The target was ORF26 from Fowl aviadenovirus A.

Target sequence: MLPPIGCDRLPEFDVVCPRDWIGFQSKCYYFSESESNWSEAEKFCRQQEAELAVPRSEEEKEFLLRQCGTGTNWLGVTRKSKDGADWVDASYDDYVPWYEIRGGGDCVYLNGDRVTSAYCDTQKLFVCSCQDSYSYWLENK

Starting nanobody, with residues numbered sequentially along each chain: QVQLQESGGGLVQPGGSLRLSCAASGSITNFWKVGWYRQPPGKQREWVATIKNDGSLTYADSVKGRFAISRDNAKNTVYLQMNDLKPEDTAVYYCNAEDPDGESWGQGTQVTVSS

Structure prediction before any mutation:
Amino acid sequence: MLPPIGCDRLPEFDVVCPRDWIGFQSKCYYFSESESNWSEAEKFCRQQEAELAVPRSEEEKEFLLRQCGTGTNWLGVTRKSKDGADWVDASYDDYVPWYEIRGGGDCVYLNGDRVTSAYCDTQKLFVCSCQDSYSYWLENK
Amino acid sequence: QVQLQESGGGLVQPGGSLRLSCAASGSITNFWKVGWYRQPPGKQREWVATIKNDGSLTYADSVKGRFAISRDNAKNTVYLQMNDLKPEDTAVYYCNAEDPDGESWGQGTQVTVSS
Repeated sequence: MLPPIGCDRLPEFDVVCPRDWIGFQSKCYYFSESESNWSEAEKFCRQQEAELAVPRSEEEKEFLLRQCGTGTNWLGVTRKSKDGADWVDASYDDYVPWYEIRGGGDCVYLNGDRVTSAYCDTQKLFVCSCQDSYSYWLENK
Repeated sequence: QVQLQESGGGLVQPGGSLRLSCAASGSITNFWKVGWYRQPPGKQREWVATIKNDGSLTYADSVKGRFAISRDNAKNTVYLQMNDLKPEDTAVYYCNAEDPDGESWGQGTQVTVSS
């Protein structure tokens, strides 16, 4: 069944990302200008109906690394158990990185050209992500 | 592997001053940033101040105007000048440095502010 085509029957996506968020591959990203610990960063992202960014592809990881430059930015990846080798994503589902995560900390961050872990109470910038509004609409129509 | 060592802690009366030092085993120009953190008795560690490689400085609200962070690249040392000290500033003070290889922590230096 095909709906009639008209301007008022098409979705209007004047803006697919919130103001001051950067679009990439159907997601919107917020790169913070202030530092916080991991828990406060997670809370901030959730208050924006987003989550700390979790790399799902090499392209996304490279995009994030380029955008962050020499800054250090929290990601939505944490160690599953103390002193363990396993990780979870922002929804606390198992996350298996295809890349090396350095360090012995529980909270993961972007660190120059690599991904590193640190104590969760240190101050870092952070990246939130969410689905852009057009992609959200497509998946829920 | 860079090692950090804090010094300069001690017992001081309220209103007094101390200067903490964080000496690095290597060049501090390689760090993105160096920060001071403190752990008050029976509480979680909290951030105090940061100096970044571009020279920018940030402070926790509780110490702003009383503490000053600085660095001396020739001596590979970061300082925390603490003025107008209060009993609530009593803590173990740690320095933290971040570079491309991750983070390094010192062992801590005790600051006690007591009348």

All structures and binding effects described here were computed, and experiments would be needed to confirm them.

For T50→D, N96→E and E103→L, predicted binding to the target was far lower, and the starting nanobody remained the parent sequence. In CDR3, E103 had rested against target A118 and hydrogen-bonded to the backbone of target Y119, while T50 and N96 had made little or no contact. A leucine side chain cannot form that bond, but the design had no reliable bound model to show which change mattered.

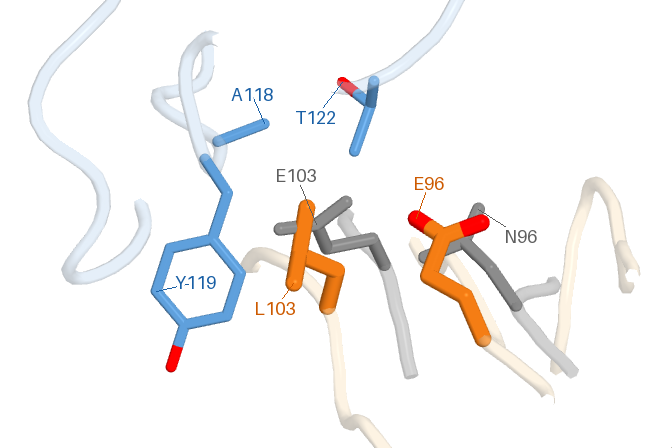
E103→L and N96→E beside target A118, Y119 and T122, with old side chains in gray, new ones in orange and target residues in blue. Only one of the repeated predictions is pictured each time, with dashes for its possible hydrogen bonds; the text counts only contacts that most of the models share.

With E98→T and D99→L present in CDR3, the binder's modelled hold loosened greatly. E98 had formed a hydrogen bond with target T72 and a salt bridge with target K124, whereas threonine only grazed T72. L99 brushed target N111 much as D99 had. Binder E103 took over the bridge to K124, but P100, D101 and E103 lost their bonds to target N111, R114 and Y119, respectively, suggesting a disturbance along the loop.

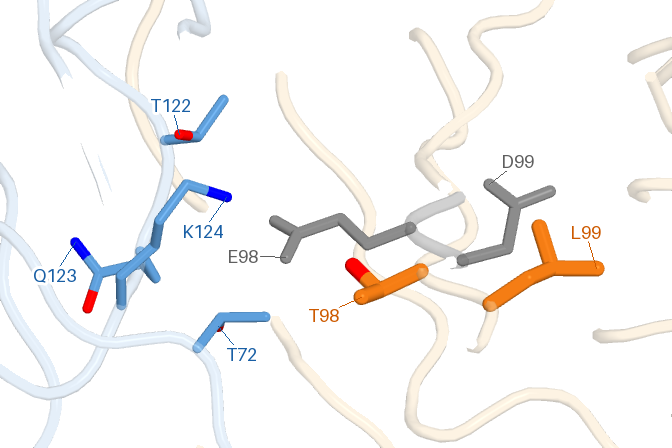
E98→T and D99→L with target T72, T122, Q123 and K124.

When introduced together, K33→L, T50→P and E98→L severely impaired predicted binding. In CDR1, K33 had paired with target E35 and donated a hydrogen bond to the backbone of target Q123. Leucines could reproduce neither these polar links nor those of E98, a plausible cost, although the new contacts could not be established.

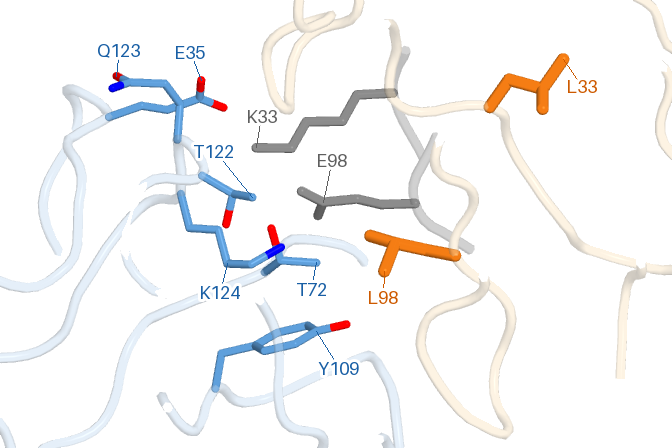
K33→L and E98→L among target E35, T72, Q123 and K124.

Binding-wise, the T29→S, W32→Y and P100→Q design was predicted to be improved, and it became the parent sequence. In CDR1, position 29 still made no lasting contact, and tyrosine lay against target T72 where tryptophan had covered both T70 and T72. Q100 kept the backbone hydrogen bond that proline had made with target N111. These contacts did not explain the gain.

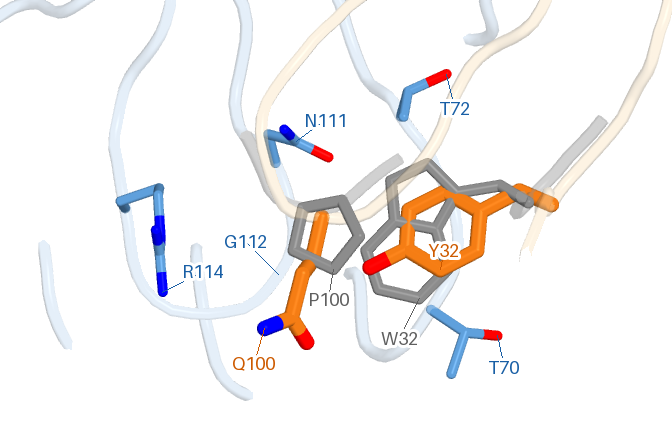
W32→Y and P100→Q near target T70, T72 and N111.

For K33→D, E98→V and Q100→E, computed binding was far below that of the new parent sequence, and no dependable complex emerged. Aspartate put a negative charge where lysine had paired with target E35, probably turning attraction into repulsion. Valine also removed the charge that had faced target K124.

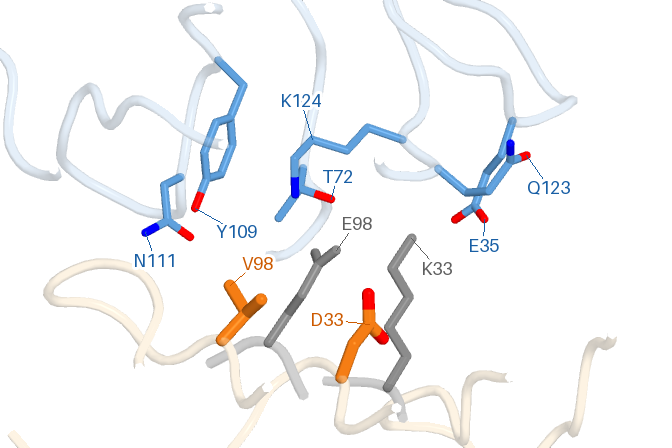
K33→D and E98→V with target E35, T72, Q123 and K124.

Once N96→S, D99→N and G102→N were in place in CDR3, the predicted hold loosened. D99 in this parent had a backbone hydrogen bond with target N111, N96 had brushed target T122, and G102 had skimmed target Y109, N111 and T116. None of the replacements kept a stable contact, and binder E98 lost its bond to target T72. The loop may have changed shape, since glycine permits backbone angles that most residues resist.

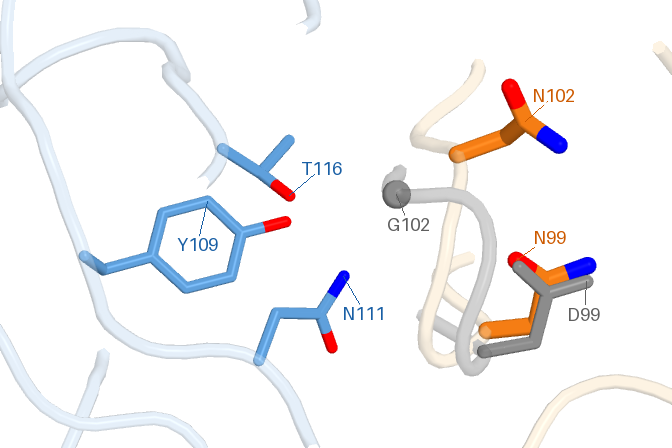
D99→N and G102→N beside target Y109, N111 and T116.

Introducing K33→D, Q100→N and D101→G sharply impaired modelled binding and left the binder's placement uncertain. The changes removed the binder's half of the salt bridges from K33 to target E35 and from D101 to target R114. Position 100 had bonded through its backbone, so the altered charges seemed the likelier cause.

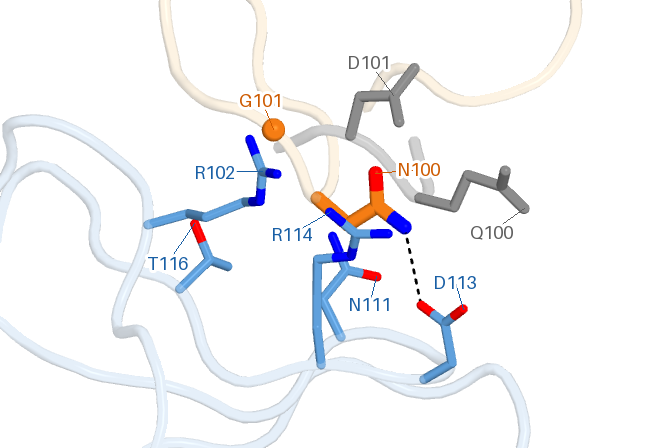
Q100→N and D101→G near target N111, D113 and R114.

The K33→N and Q100→E design was heavily impaired in predicted binding. E100 kept the backbone bond to target N111 and added packing and a salt bridge with target R114. However, N33 lost lysine's links to target E35 and Q123 and merely grazed T72. The bridge from binder R45 to target D121 and the bond from binder E98 to target T72 also disappeared. The new charge pair apparently could not offset these losses.

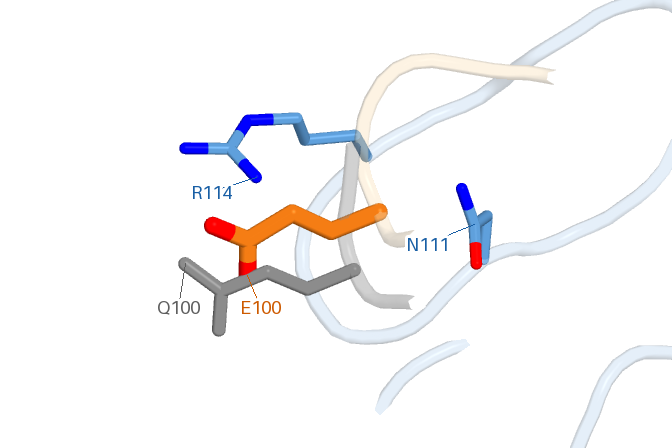
Q100→E beside target N111 and R114.

For K33→R, K52→H and D99→T, expected binding was much lower. Arginine preserved the salt bridge with target E35 but hydrogen-bonded to target T72 instead of the Q123 backbone. In CDR2, K52 had also bridged to E35, which histidine scarcely reached. T99 retained the backbone bond to target N111, while binder E98 switched its hydrogen bond from target T72 to Y109. Keeping a positive charge at position 33 was not enough in this combination.

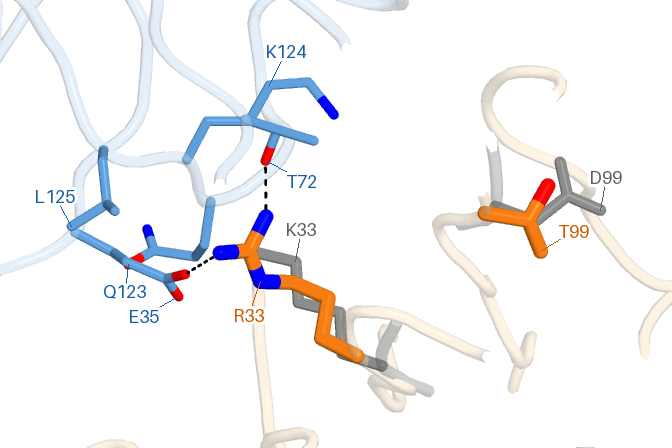
K33→R and D99→T with target E35, T72, Q123 and K124.

With Y32→N, E98→P and G102→L present, the computed hold weakened greatly. N32 traded tyrosine's packing against target T72 for a faint touch on T70. Proline gave up glutamate's links to target T72 and K124, and L102 found no lasting partner. Binder E103 picked up K124 but released the backbone of target Y119. Lost aromatic packing and a more constrained CDR3 could both have contributed.

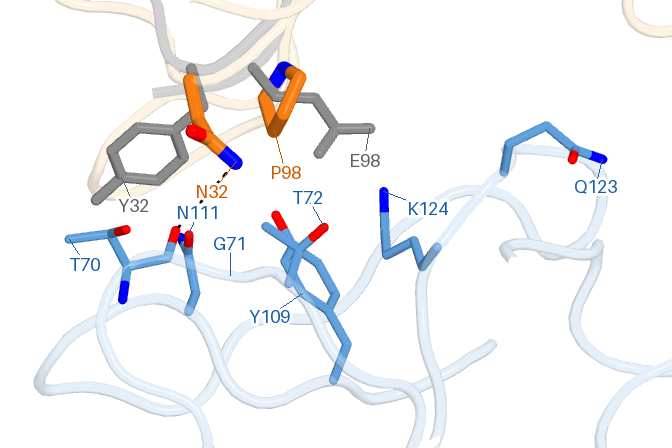
Y32→N and E98→P near target T70, T72 and K124.

When made together, K33→Q and K52→Y strongly impaired predicted binding, with no trustworthy bound arrangement. Both lysines had formed salt bridges with target E35. Their neutral replacements could not balance that acidic side chain, which may explain the loss.

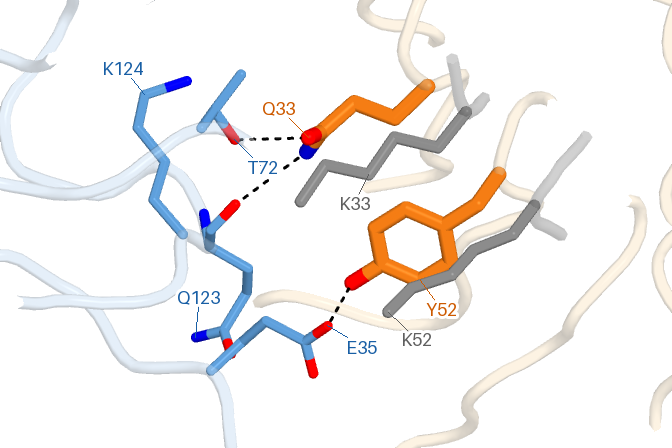
K33→Q and K52→Y with target E35, T72, Q123 and K124.

In modelled binding, the E98→M and G102→L design was far weaker. Methionine lacked the carboxylate that had engaged target T72 and K124, and leucine added bulk where glycine had lain close to target Y109, N111 and T116. Hydrophobic side chains may have suited this polar surface poorly, but the model was too uncertain to show their contacts.

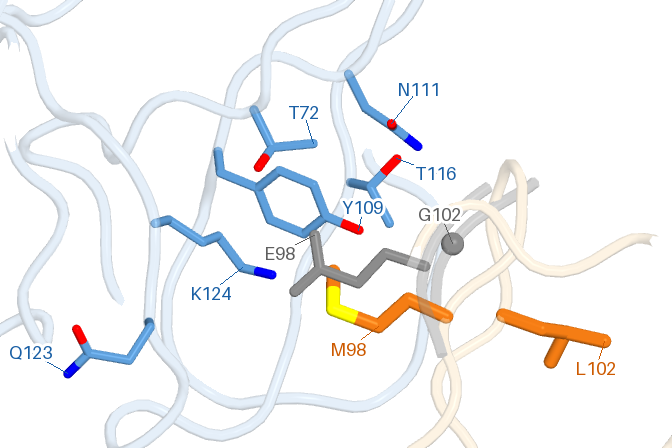
E98→M and G102→L among target T72, Y109, N111, T116 and K124.

For K52→F and E98→T, predicted binding was higher, and both changes entered the parent sequence. Phenylalanine packed against target E35 in place of lysine's salt bridge, and binder Y32 gained contact with target G71. T98 only grazed target T72 and gave up target K124, which now lay near the like charge of binder K33 but paired with binder E103 as that residue left the Y119 backbone. E98→T had fared badly alongside D99→L in the starting nanobody, so the surrounding sequence evidently mattered.

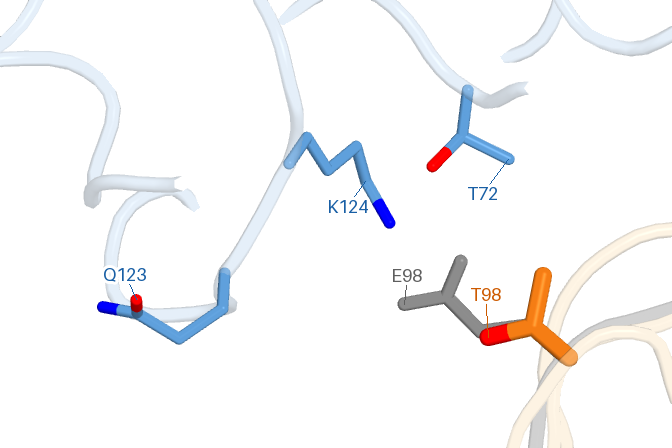
E98→T beside target T72, Q123 and K124.

With K33→W, F52→Y and Q100→L added to this parent, the expected hold loosened drastically, and the binder could not be placed reliably. Bulky, neutral tryptophan could not replace lysine's salt bridge to target E35. That seemed a likelier problem than the hydroxyl added at position 52 or the new side chain at position 100, though none was tested alone.

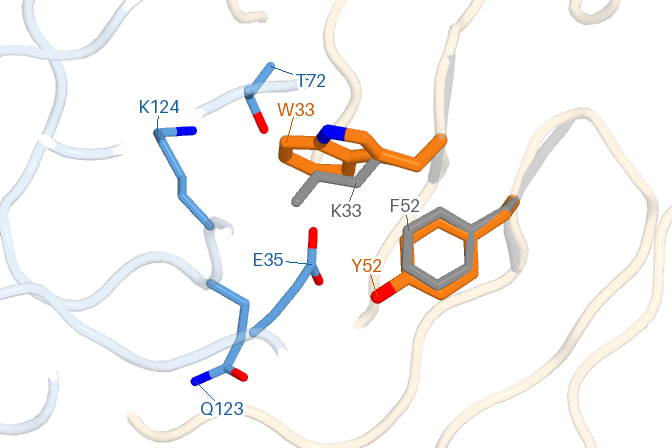
K33→W and F52→Y, overlaid on the parent's pose, with target E35, T72, Q123 and K124.

Introducing Y32→F and T50→V greatly impaired computed binding and yielded no convincing complex. Y32 had lain against target G71 and T72, and T50 in CDR2 had lightly touched target E35. Both changes roughly preserved shape while removing a hydroxyl. Neither hydroxyl had shown a hydrogen bond to the target, so the contacts left this large loss unexplained.

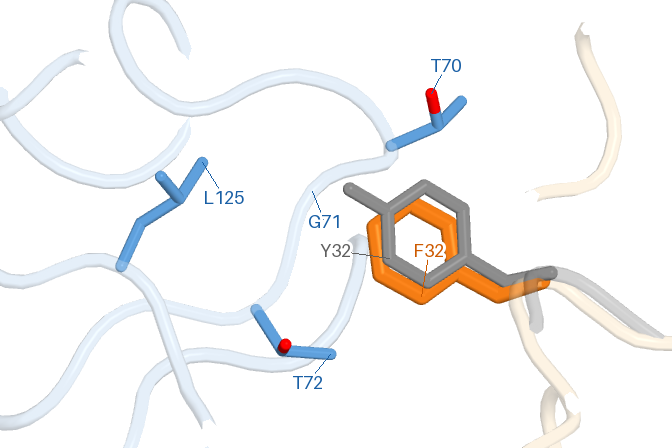
Y32→F, overlaid on the parent's pose, near target T70, G71, T72 and L125.

Binding-wise, the Y32→S, K33→R and D99→E design was predicted to be much poorer. The small serine lost the packing against target G71 and T72, and arginine again kept target E35 while exchanging the Q123 backbone for T72. E99 preserved the backbone bond to target N111. Binder D101 gained a salt bridge with target R102, but F52 no longer rested on E35, so the losses around CDR1 and CDR2 appeared to dominate.

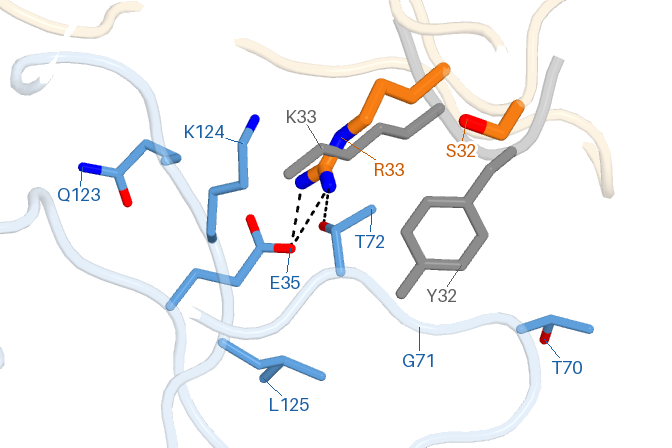
Y32→S and K33→R with target E35, G71, T72 and Q123.

For F52→H, N96→V and T98→D, modelled binding was higher, and this design became the parent sequence. Histidine replaced packing against target E35 with a hydrogen bond, and aspartate restored a salt bridge from position 98 to target K124. V96, like the asparagine before it, had no stable contact. Binder Y32 lost target G71, while K33 added a bond to target T72 and kept its other partners. Better polar pairing around E35 and K124 plausibly accounted for the joint gain.

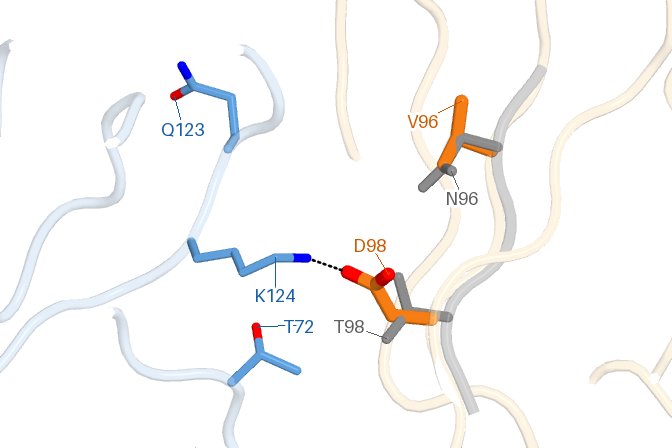
T98→D and N96→V with target T72, Q123 and K124.

With K33→R, L57→I and Q100→E present, the predicted hold was far looser, and the parent sequence was retained. L57 in CDR2 had made no lasting contact, and Q100 had bonded through its backbone, whereas K33 had engaged target E35, T72 and Q123 at once. Arginine's larger head may have fitted that site poorly, but no reliable pose was available to check this.

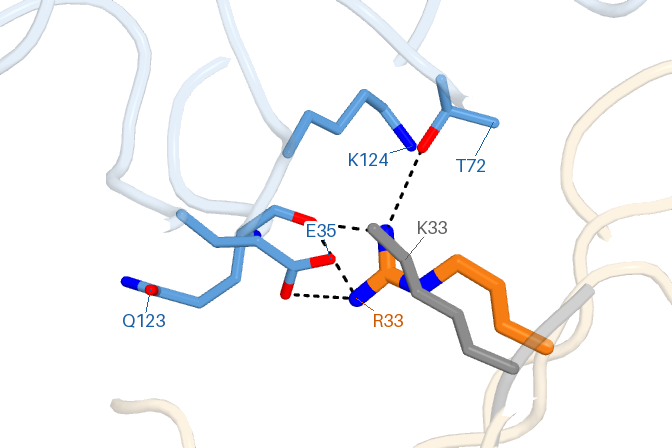
K33→R among target E35, T72, Q123 and K124.

The best design overall carried T29→S, W32→Y, K52→H, N96→V, E98→D and P100→Q. It was predicted to bind far better than the starting nanobody, and its interface was modelled with confidence.

Final sequence: QVQLQESGGGLVQPGGSLRLSCAASGSISNFYKVGWYRQPPGKQREWVATIHNDGSLTYADSVKGRFAISRDNAKNTVYLQMNDLKPEDTAVYYCVADDQDGESWGQGTQVTVSS

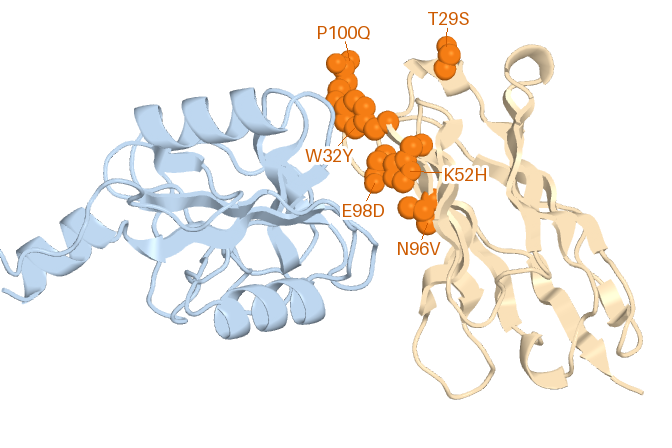
The whole final complex, with the target in pale blue, the binder in pale orange and the side chains that differ from the start as orange spheres.

Against this target, the predictions favored lysine at binder position 33, reaching target E35, T72 and the Q123 backbone, beside a tyrosine at 32 lying on target T70 and T72. Position 52 could meet E35 with lysine, phenylalanine or, in the best design, a hydrogen-bonding histidine. The favored CDR3 was acidic, with D98 and E103 facing target K124 and D101 facing target R114, while positions 99 and 100 made backbone bonds with target N111. The unchanged framework supplied aromatic packing from Y37, W47 and W105 around target Y119, T122 and Q123, and a salt bridge from R45 to target D121.

The predictions disfavored every design that replaced binder K33, even with arginine, and every one that altered T50, D99 or G102. They also went against phenylalanine or small polar residues at 32, and hydrophobic residues or proline at 98. Because the changes always came in groups, these preferences described combinations, and no single change was shown to be responsible.